# Mutating a nanobody against the ATP synthase epsilon chain

The target was the ATP synthase epsilon chain from Thermodesulfobacteriota.

Target sequence: MPVELTIHQPSEIFLNDAAVKVKAESPAGCFTLLPRHIDMATALVPGILSYETPEGREVFVALIGGILVKQGNSVTVATQMAVEGPLGDLKNAVDVMIREEDDRDRKTRAAVARLEADFVRRFMEFRKNA

Starting nanobody, numbered sequentially along the chain: QVQLVETGGGLVQAGGSLRLSCAASGNISSDSRLGWYRQAPGKQRELVAAITSNGYTNYADSVQGRFTISRDNAKNAVYLQMNSLTPEDTAVYFCNARVYPDDGTGAGNNYWGQGTQVTVSS

Modelled complex:
């Protein structure tokens, strides 16, 4: 059964979709997340997240990093910036997003910190209730 | 270009039912995910239910067992049957379509309706 993948930006849902496979990169390296994978939480480094839909389409999203949490059939990613597009177009997108984020960093820090705190709190509640 | 039009919202007493409908204009053919989101004042828009072109459904925990999503591909329509409504279900409900290009090379396109108000009174 597919997982529900949600990618959040600070003020909105960037993407919500069904996925049979999610690939991303943590500080420890690239990993693949399948629906039957055990629950987990990890940081993501800046890079490309990809997933396969139940219809067999592969989708690519450039992320400026963030946090990924799998909890049951739900995979949630929190990131400051994300861009979806063909893989070839995304090669430089991460570098561009990093430069733009540095320029805006002070204005958005409070909003992002509140969103990240909400994810950490839910993660800590998960660990207590597991 | 795809346009989405929601109908079926309104005022209903707690414990009651409503059925939302969303009709899409344009081609949302075989490679799409249709869904309903809702947004209460001061809150972020949240997923309520979604359905893929091959019939896989997903529901928010808060509506599981009370709401049913369905789609009619021939009519380009998605429906949300909402039973056992509570005041916490009060929100603007938005139809969403995520549609992939037929050529397989582009990003998915997200289309949103203007929303329909659902108000559940005690």
């Amino acid at each position: 059964m597919p997982v529900e993948l949600t990618i959040h930006q600070p003020s909105e849902i960037f993407l919500n979709d069904a996925a049979v496979k999610v690939k991303a990169e943590s500080p420890a390296g690239c990993f693949t997340l399948l629906p039957r994978h055990i629950d987990m939480a990890t940081a993501l480094v800046p890079g490309i997240l990809s997933y396969e839909t139940p219809e067999g389409r592969e989708v690519f999203v450039a992320l400026i990093g963030g946090i990924l949490v799998k909890q049951g059939n739900s995979v949630t990613v929190a990131t400051q910036m994300a861009v979806e597009g063909p893989l070839g177009d995304l090669k430089n997108a991460v570098d561009v997003m990093i430069r733009e984020e540095d320029d805006r960093d002070r204005k958005t820090r409070a909003a992002v910190a509140r969103l990240e705190a909400d994810f950490v709190r839910r993660f800590m509640e998960f660990r207590k209730n597991a | 270009q795809v346009q989405l039009v929601e109908t079926g919202g309104g005022l209903v007493q707690a414990g009651g039912s409503l059925r939302l409908s969303c009709a899409a204009s344009g081609n949302i053919s075989s490679d799409s995910r249709l869904g309903w989101y809702r947004q209460a004042p001061g809150k972020q828009r949240e997923l309520v239910a979604a359905i893929t072109s091959n019939g896989y459904t997903n529901y928010a925990d808060s509506v599981q067992g009370r709401f049913t999503i369905s789609r009619d591909n021939a009519k380009n329509a998605v429906y949300l049957q909402m039973n056992s409504l509570t005041p916490e279900d009060t929100a603007v409900y938005f139809c969403n379509a995520r549609v992939y290009p037929d050529d397989g090379t582009g990003a998915g396109n997200n289309y949103w309706g203007q929303g329909t108000q659902v108000t559940v009174s005690s």

Nothing was measured in a lab: every structure and outcome came from computational prediction.

## Step 1. Glutamate in place of Tyr56

The starting design was the first reference. Its Tyr56, in CDR2, rested against Met1 and Pro2 at the target's N-terminus. As I read the prediction, glutamate here was a loss for binding, and the reference stood.

The variant could not be placed on the target with confidence. A short, charged side chain was probably a poor substitute for a ring against these nonpolar residues.

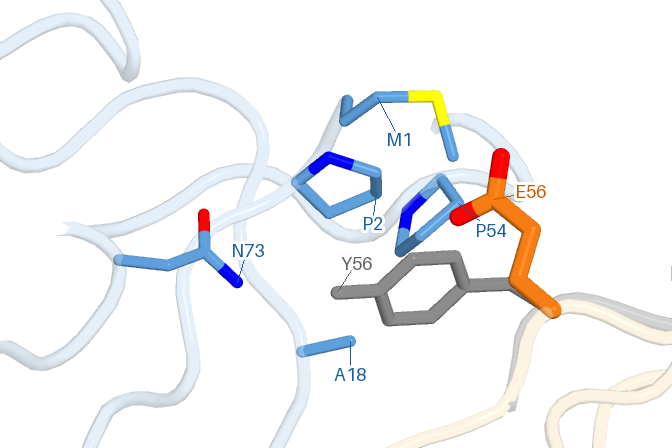
Glutamate (orange) in place of Tyr56 (gray), overlaid on the reference pose, with target residues in blue, including Met1, Pro2 and Pro54. Here and below, any dashes link polar atoms that lie close in one sampled model; a bond that most other predictions lack is treated as absent in the text.

## Step 2. Phenylalanine in place of Tyr56

This mutation kept the CDR2 ring that lay against the target's Met1 and Pro2 and removed only its hydroxyl. Under it, the predicted affinity moved downward, so tyrosine stayed.

Again no reliable binding geometry emerged. A ring alone seemed insufficient, although the reference showed no hydrogen bond from the hydroxyl to the target that would explain why.

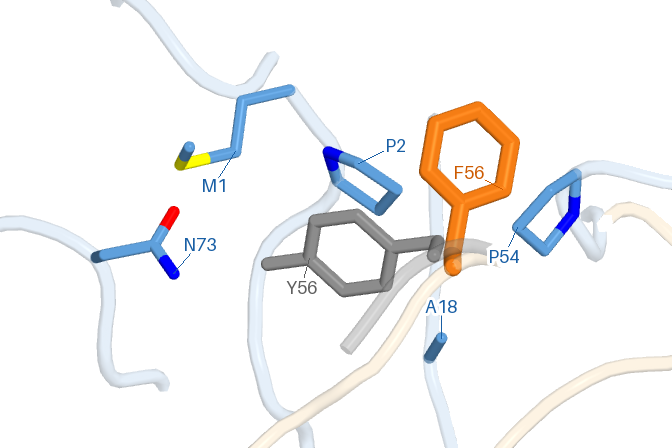
Phenylalanine in place of Tyr56, with the target's Met1, Pro2 and Pro54.

## Step 3. Lysine in place of Arg98

Arg98, in CDR3, lay against the target's Leu15 and Asp17 and formed salt bridges with Asp17 and Glu84. All told, the lysine variant was predicted to bind more weakly, and it was dropped.

Its placement on the target was uncertain. Lysine kept the positive charge, but its single amino group may have been unable to span both carboxylates as arginine's broad guanidinium group did.

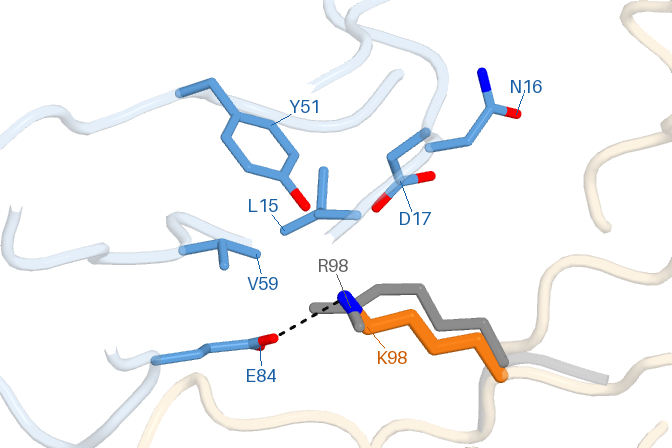
Lysine in place of Arg98, with the target's Leu15, Asp17 and Glu84.

## Step 4. Phenylalanine in place of Asp31

Asp31, in CDR1, made a salt bridge with the target's Arg57 while sitting close to the like charge of Glu55. Against the reference, phenylalanine was predicted to make a poorer binder, and it was not kept.

The modelled complex was too uncertain to show new contacts. Giving up the salt bridge probably cost more than was gained by easing the repulsion.

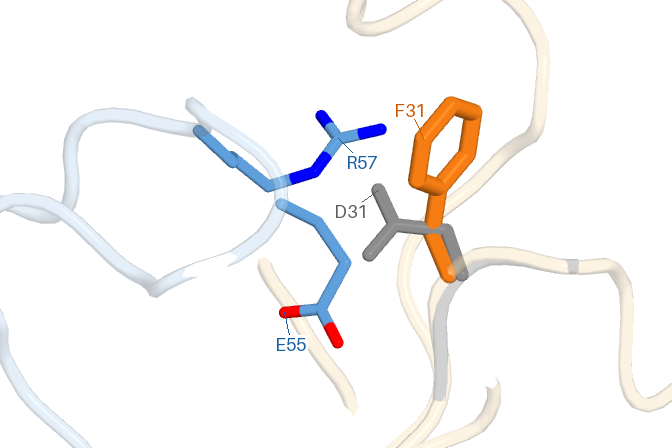
Phenylalanine in place of Asp31, overlaid on the reference pose, with the target's Glu55 and Arg57.

## Step 5. Tyrosine in place of Asn109

Asn109, in CDR3, had no consistent contact with the target. Swapped into the reference, tyrosine boosted predicted binding, and this variant became the new reference.

Tyr109 made no consistent contact either, so the contacts did not explain the gain. The larger side chain may have helped to hold CDR3 in a useful shape.

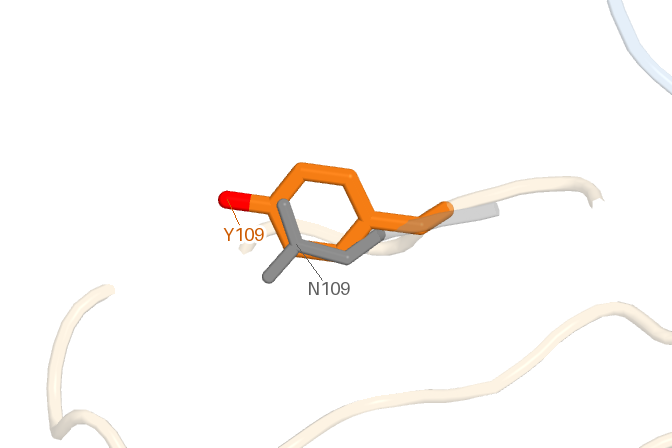
Tyrosine in place of Asn109, with no target residue near enough to be drawn.

## Step 6. Glutamate in place of Asp31

In the new reference, the binder's Asp31 touched the target's Glu55 and kept its salt bridge to Arg57. In the glutamate variant, modelled recognition of the target was poorer, so aspartate remained.

Glu31 made the same contacts. The binder's Tyr37 also reached the target's Ile13, and its Tyr56 hydrogen-bonded to the backbone of the target's Pro2. These contacts did not account for the loss. Perhaps the longer, more flexible acid was harder to position between oppositely charged neighbors.

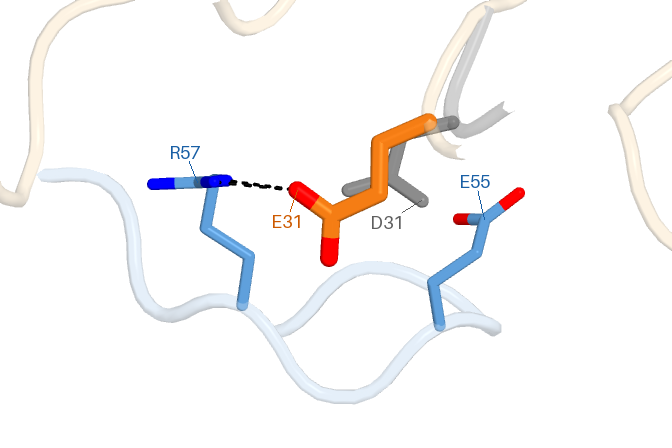
Glutamate in place of Asp31, with the target's Glu55 and Arg57.

## Step 7. Leucine in place of Asn110

Asn110, in CDR3, only grazed the target's Phe14, Leu15 and Asn16. By my reading of the prediction, leucine here was a loss for binding, and the reference was unchanged.

Leu110 settled against the target's Leu15, an apparently reasonable hydrophobic pairing that left the result unexplained. The small, polar asparagine may have suited the binder's own loop better.

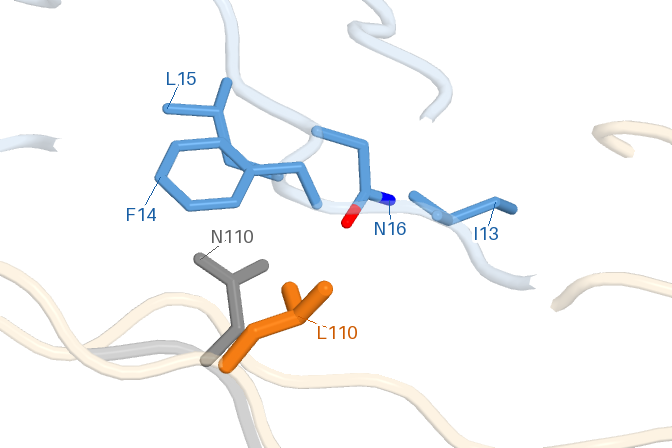
Leucine in place of Asn110, with the target's Ile13, Phe14, Leu15 and Asn16.

## Step 8. Tryptophan in place of Asn110

A much larger side chain went into the same CDR3 position, where asparagine had brushed the target from Phe14 to Asn16. With tryptophan, the computed affinity moved downward, and asparagine was retained.

Trp110 lay against the target's Leu15 and Asn16. Meanwhile, the binder's Leu47 lost touch with the target's Glu4, and its Arg98 fitted less closely against the target's Asp17. As with leucine, added hydrophobic contact did not pay, suggesting that this position favored a small polar residue.

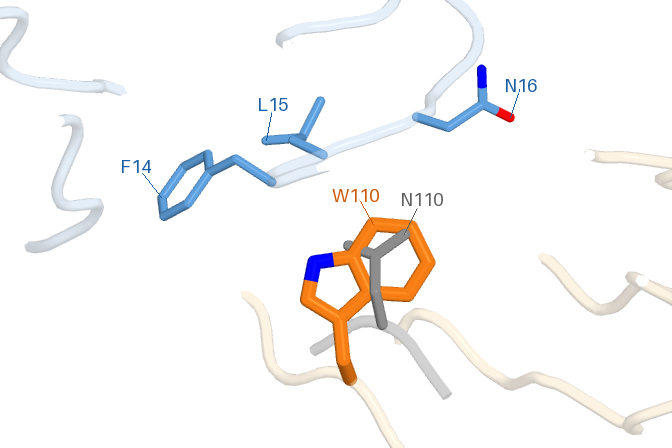
Tryptophan in place of Asn110, with the target's Phe14, Leu15 and Asn16.

## Step 9. Tryptophan in place of Asp31

This mutation put a large indole ring in CDR1, where aspartate had touched the target's Glu55 and paired with Arg57. Overall, the variant was predicted to bind far more weakly, and it was discarded.

No dependable complex was obtained. As with phenylalanine, the charge partner for the target's Arg57 was gone, and the bulk may also have crowded the site.

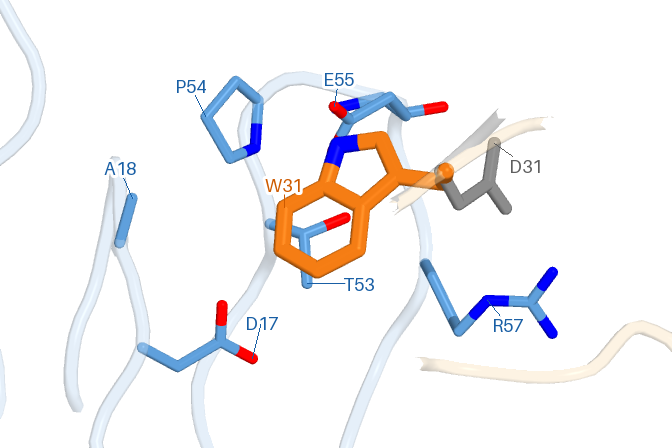
Tryptophan in place of Asp31, overlaid on the reference pose, with target residues including Pro54, Glu55 and Arg57.

## Step 10. Tyrosine in place of Gly108

Gly108, in CDR3, used its backbone to hydrogen-bond with the target's Glu84. Compared with the reference, tyrosine was predicted to leave a much poorer binder, so glycine stayed.

The variant found no convincing position on the target. Glycine takes little room and allows backbone angles that other residues resist, so tyrosine could have distorted the loop or collided with its surroundings.

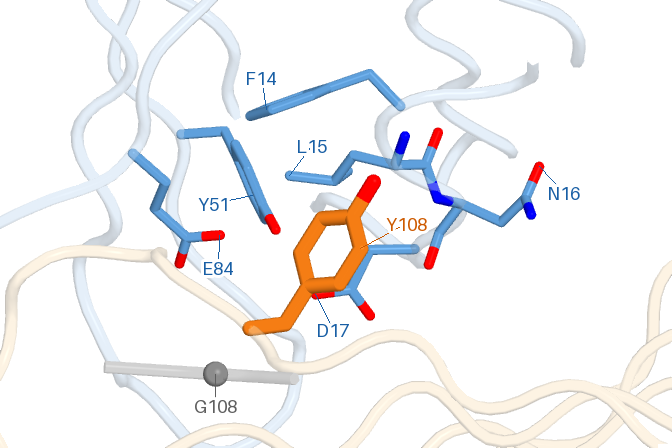
Tyrosine in place of Gly108, overlaid on the reference pose, with target residues including Leu15, Tyr51 and Glu84.

## Step 11. Histidine in place of Asp31

Here a polar ring replaced the CDR1 aspartate that sat against the target's Glu55 and bridged to Arg57. Introduced into the reference, histidine severely impaired predicted binding, and it was not carried forward.

The binding geometry was again unresolved. Histidine can form hydrogen bonds, but it lacks the negative charge that this position appeared to need.

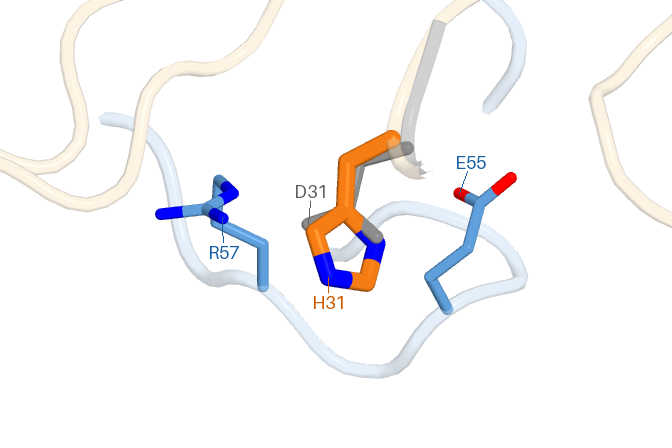
Histidine in place of Asp31, overlaid on the reference pose, with the target's Glu55 and Arg57.

## Step 12. Lysine in place of Asn54

The binder's Asn54, in CDR2, hydrogen-bonded to the backbone of the target's Pro54 and touched Glu55. In the lysine variant, predicted recognition was better, and it became the reference, with Tyr109 retained.

Lys54 preserved that hydrogen bond, lay along both target residues and added a bond from its own backbone to Glu55. The binder's Gln44 gained a hydrogen bond to the backbone of the target's Ser11, and the backbone of its Pro101 bonded to the target's Arg57. As in step 8, the Leu47 contact with Glu4 and the close fit of Arg98 against Asp17 were lost, so neither looked essential. Lysine's flexible chain and positive charge plausibly suited the acidic target loop, although no salt bridge was seen.

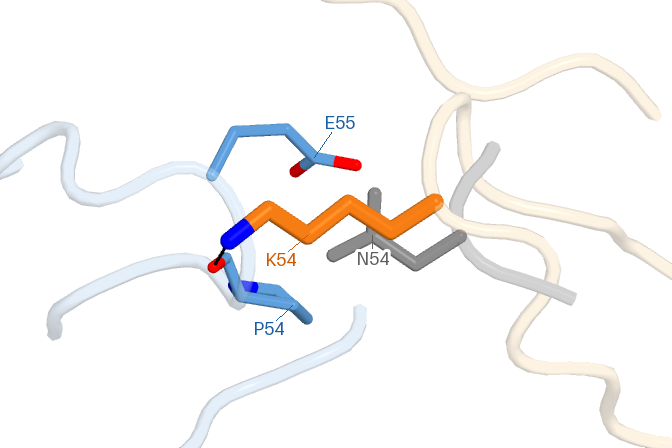
Lysine in place of Asn54, with the target's Pro54 and Glu55.

## Step 13. Leucine in place of Ser53

Ser53, in CDR2, hydrogen-bonded to the target's Glu55 through both its backbone and its side chain. As I saw it, leucine was a predicted gain for binding, and it joined Lys54 and Tyr109 in the reference.

Leu53 kept the backbone bond and traded the hydroxyl bond for packing against Glu55. The binder's Arg33 also reached the target's Ala18. In CDR3, Gly108 lost its bond to the target's Glu84, while Thr105 and Gly106 formed backbone-to-backbone hydrogen bonds with the target's Leu87 and Phe60, respectively. The gain may have come from the local packing, the new CDR3 bonds or both.

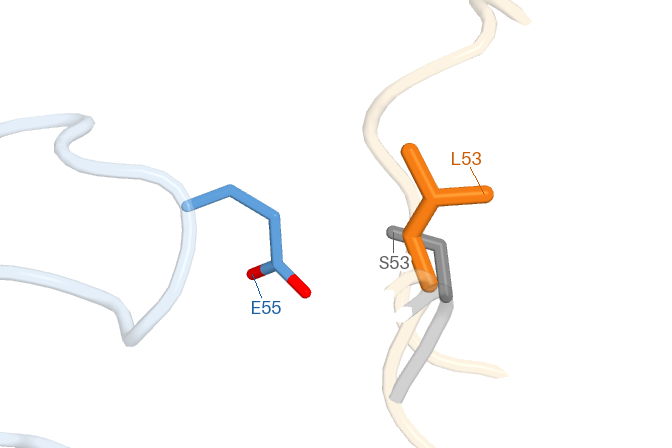
Leucine in place of Ser53, with the target's Glu55.

## Step 14. Tyrosine in place of Lys54

The binder's Lys54 lay along the target's Pro54 and Glu55 and hydrogen-bonded to both. Under the tyrosine mutation, expected affinity fell sharply, so lysine was kept.

The variant could not be positioned reliably. Since neutral asparagine had been tolerated, the lost charge was probably not the whole explanation. A rigid, bulky ring may have fitted poorly against this loop.

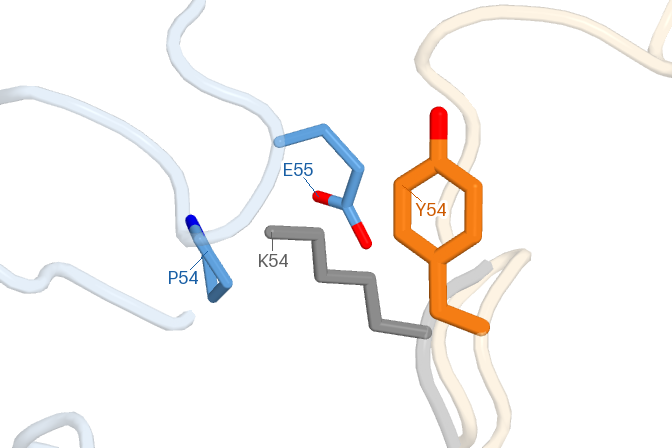
Tyrosine in place of Lys54, overlaid on the reference pose, with the target's Pro54 and Glu55.

## Step 15. Glutamate in place of Tyr56

The mutation from step 1 was repeated in the current reference, where the CDR2 tyrosine rested against the target's Pro2 and Pro54. All told, this variant was predicted to bind much more weakly, and Tyr56 stayed.

Glu56 touched Pro2 but not Pro54. The binder's Leu53 lost its backbone bond to the target's Glu55, and Gln44 lost its bond to the target's Ser11. The binder's Leu47 shifted from the target's Asn16 to Glu4. Hydrogen bonds from the binder's Tyr100 and Gly108 to the target's Tyr51 and Glu84, respectively, did not compensate. Tyrosine's broad face probably suited the prolines better than a carboxylate could.

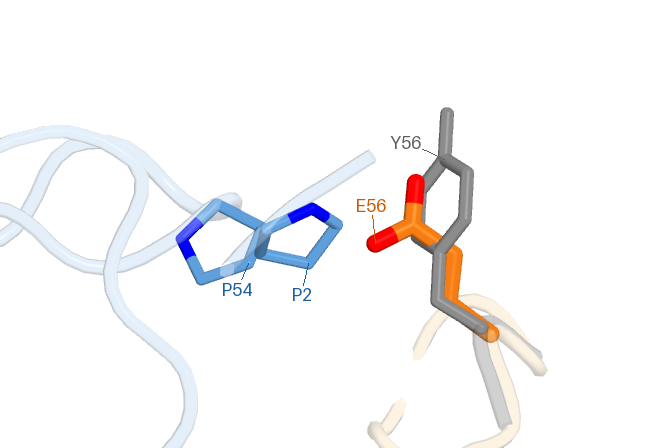
Glutamate in place of Tyr56, with the reference binder overlaid on the variant's pose and the target's Pro2 and Pro54 shown.

## Step 16. Asparagine in place of Arg98

Arg98 of CDR3 now touched the target's Leu15, formed salt bridges with Asp17 and Glu84, and hydrogen-bonded to Tyr51. Relative to the reference, asparagine was predicted to give a far poorer binder, and it was set aside.

No trustworthy arrangement of the complex emerged. Asparagine removed both reach and charge. Together with the lysine result, this suggested that the site depended on the guanidinium group itself.

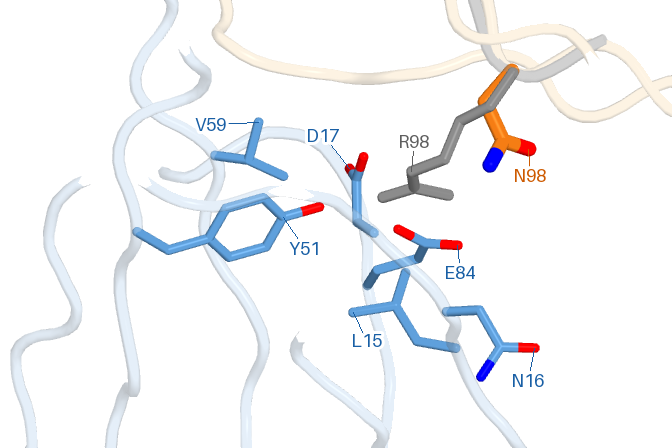
Asparagine in place of Arg98, overlaid on the reference pose, with the target's Leu15, Asp17, Tyr51 and Glu84.

## Step 17. Glutamine in place of Asp31

Asp31 of CDR1 lay against the target's Glu55 and Arg57, close to the like charge of the former and salt-bridged to the latter. Swapped in, glutamine greatly impaired computed binding, and the reference stood.

This variant also lacked a credible placement. Every uncharged replacement had behaved this way, whereas glutamate had preserved the salt bridge yet still fallen short of aspartate. Both negative charge and short length appeared to matter.

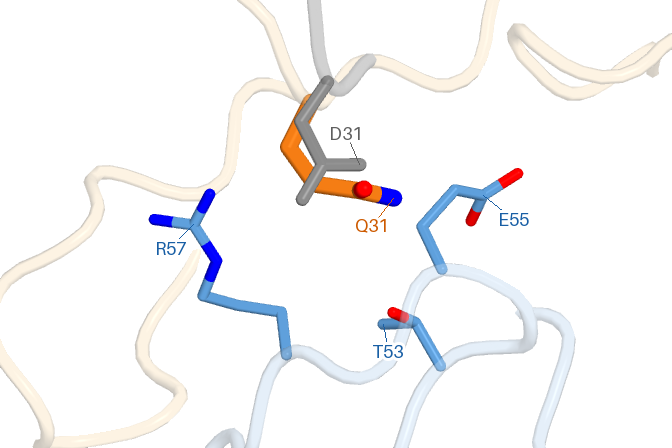
Glutamine in place of Asp31, overlaid on the reference pose, with the target's Thr53, Glu55 and Arg57.

## Step 18. Glutamine in place of Tyr100

Tyr100, in CDR3, covered the target's Thr53, Arg57 and Val59. It hydrogen-bonded to Asp17 through its side chain and to Arg57 through its backbone. In the glutamine variant, predicted recognition was far poorer, so tyrosine remained.

Gln100 only skimmed that surface and made neither hydrogen bond. The binder's Arg33 and Leu47 lost contacts with the target's Asn16, and Gln44 lost its bond to the target's Ser11, although the binder's Gly108 regained its bond to the target's Glu84. Glutamine probably could not supply both a broad packing face and a polar tip that reached Asp17.

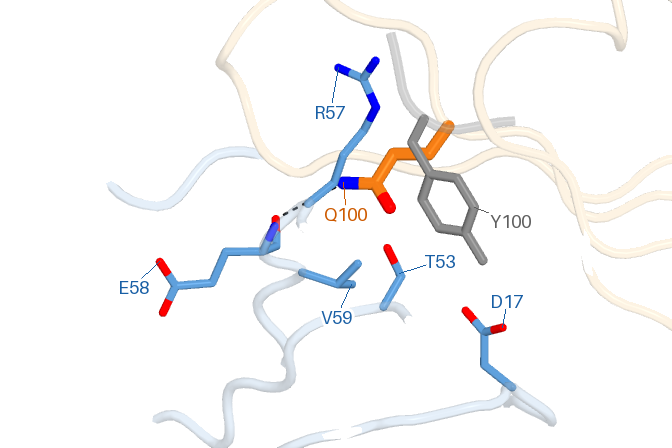
Glutamine in place of Tyr100, with the target's Asp17, Thr53, Arg57 and Val59.

## The final design and what the target favored

The best design was the reference from step 13, carrying leucine in place of Ser53, lysine in place of Asn54 and tyrosine in place of Asn109. It was predicted to bind far better than the starting nanobody, and its interface was modelled with confidence.

Final sequence: QVQLVETGGGLVQAGGSLRLSCAASGNISSDSRLGWYRQAPGKQRELVAAITLKGYTNYADSVQGRFTISRDNAKNAVYLQMNSLTPEDTAVYFCNARVYPDDGTGAGYNYWGQGTQVTVSS

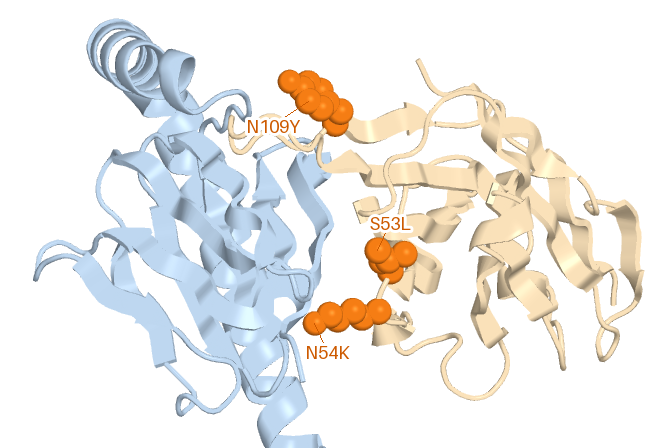
The whole final complex, with the target in pale blue, the binder in pale orange and the side chains that differ from the start as orange spheres.

The predictions favored a binder with precisely matched charges and well-placed tyrosines. Arginine at position 98 bridged the target's Asp17 and Glu84, and aspartate at 31 paired with the target's Arg57. Even replacements of the same charge fared worse at both positions. Tyrosine at 100 covered the target's Thr53, Arg57 and Val59 while bonding to Asp17, and tyrosine at 56 lay against the target's Pro2 and Pro54.

Improvements came from leucine at 53 and lysine at 54, whose long, nonaromatic side chains lay against the target loop around Glu55, and from tyrosine at 109, which apparently acted indirectly. The final model also used salt bridges from the binder's Arg33 and Asp102 to the target's Glu4 and Arg57, respectively, and backbone bonds from the binder's Thr105 and Gly106 to the target's Leu87 and Phe60. None of those binder positions was mutated, so their importance remained untested.

The predictions argued against uncharged residues at 31, a shorter side chain at 98, and giving up tyrosine at 56 or 100. They also disfavored tyrosine at 54 or in place of Gly108, and hydrophobic bulk in place of Asn110, even where it added contact with the target.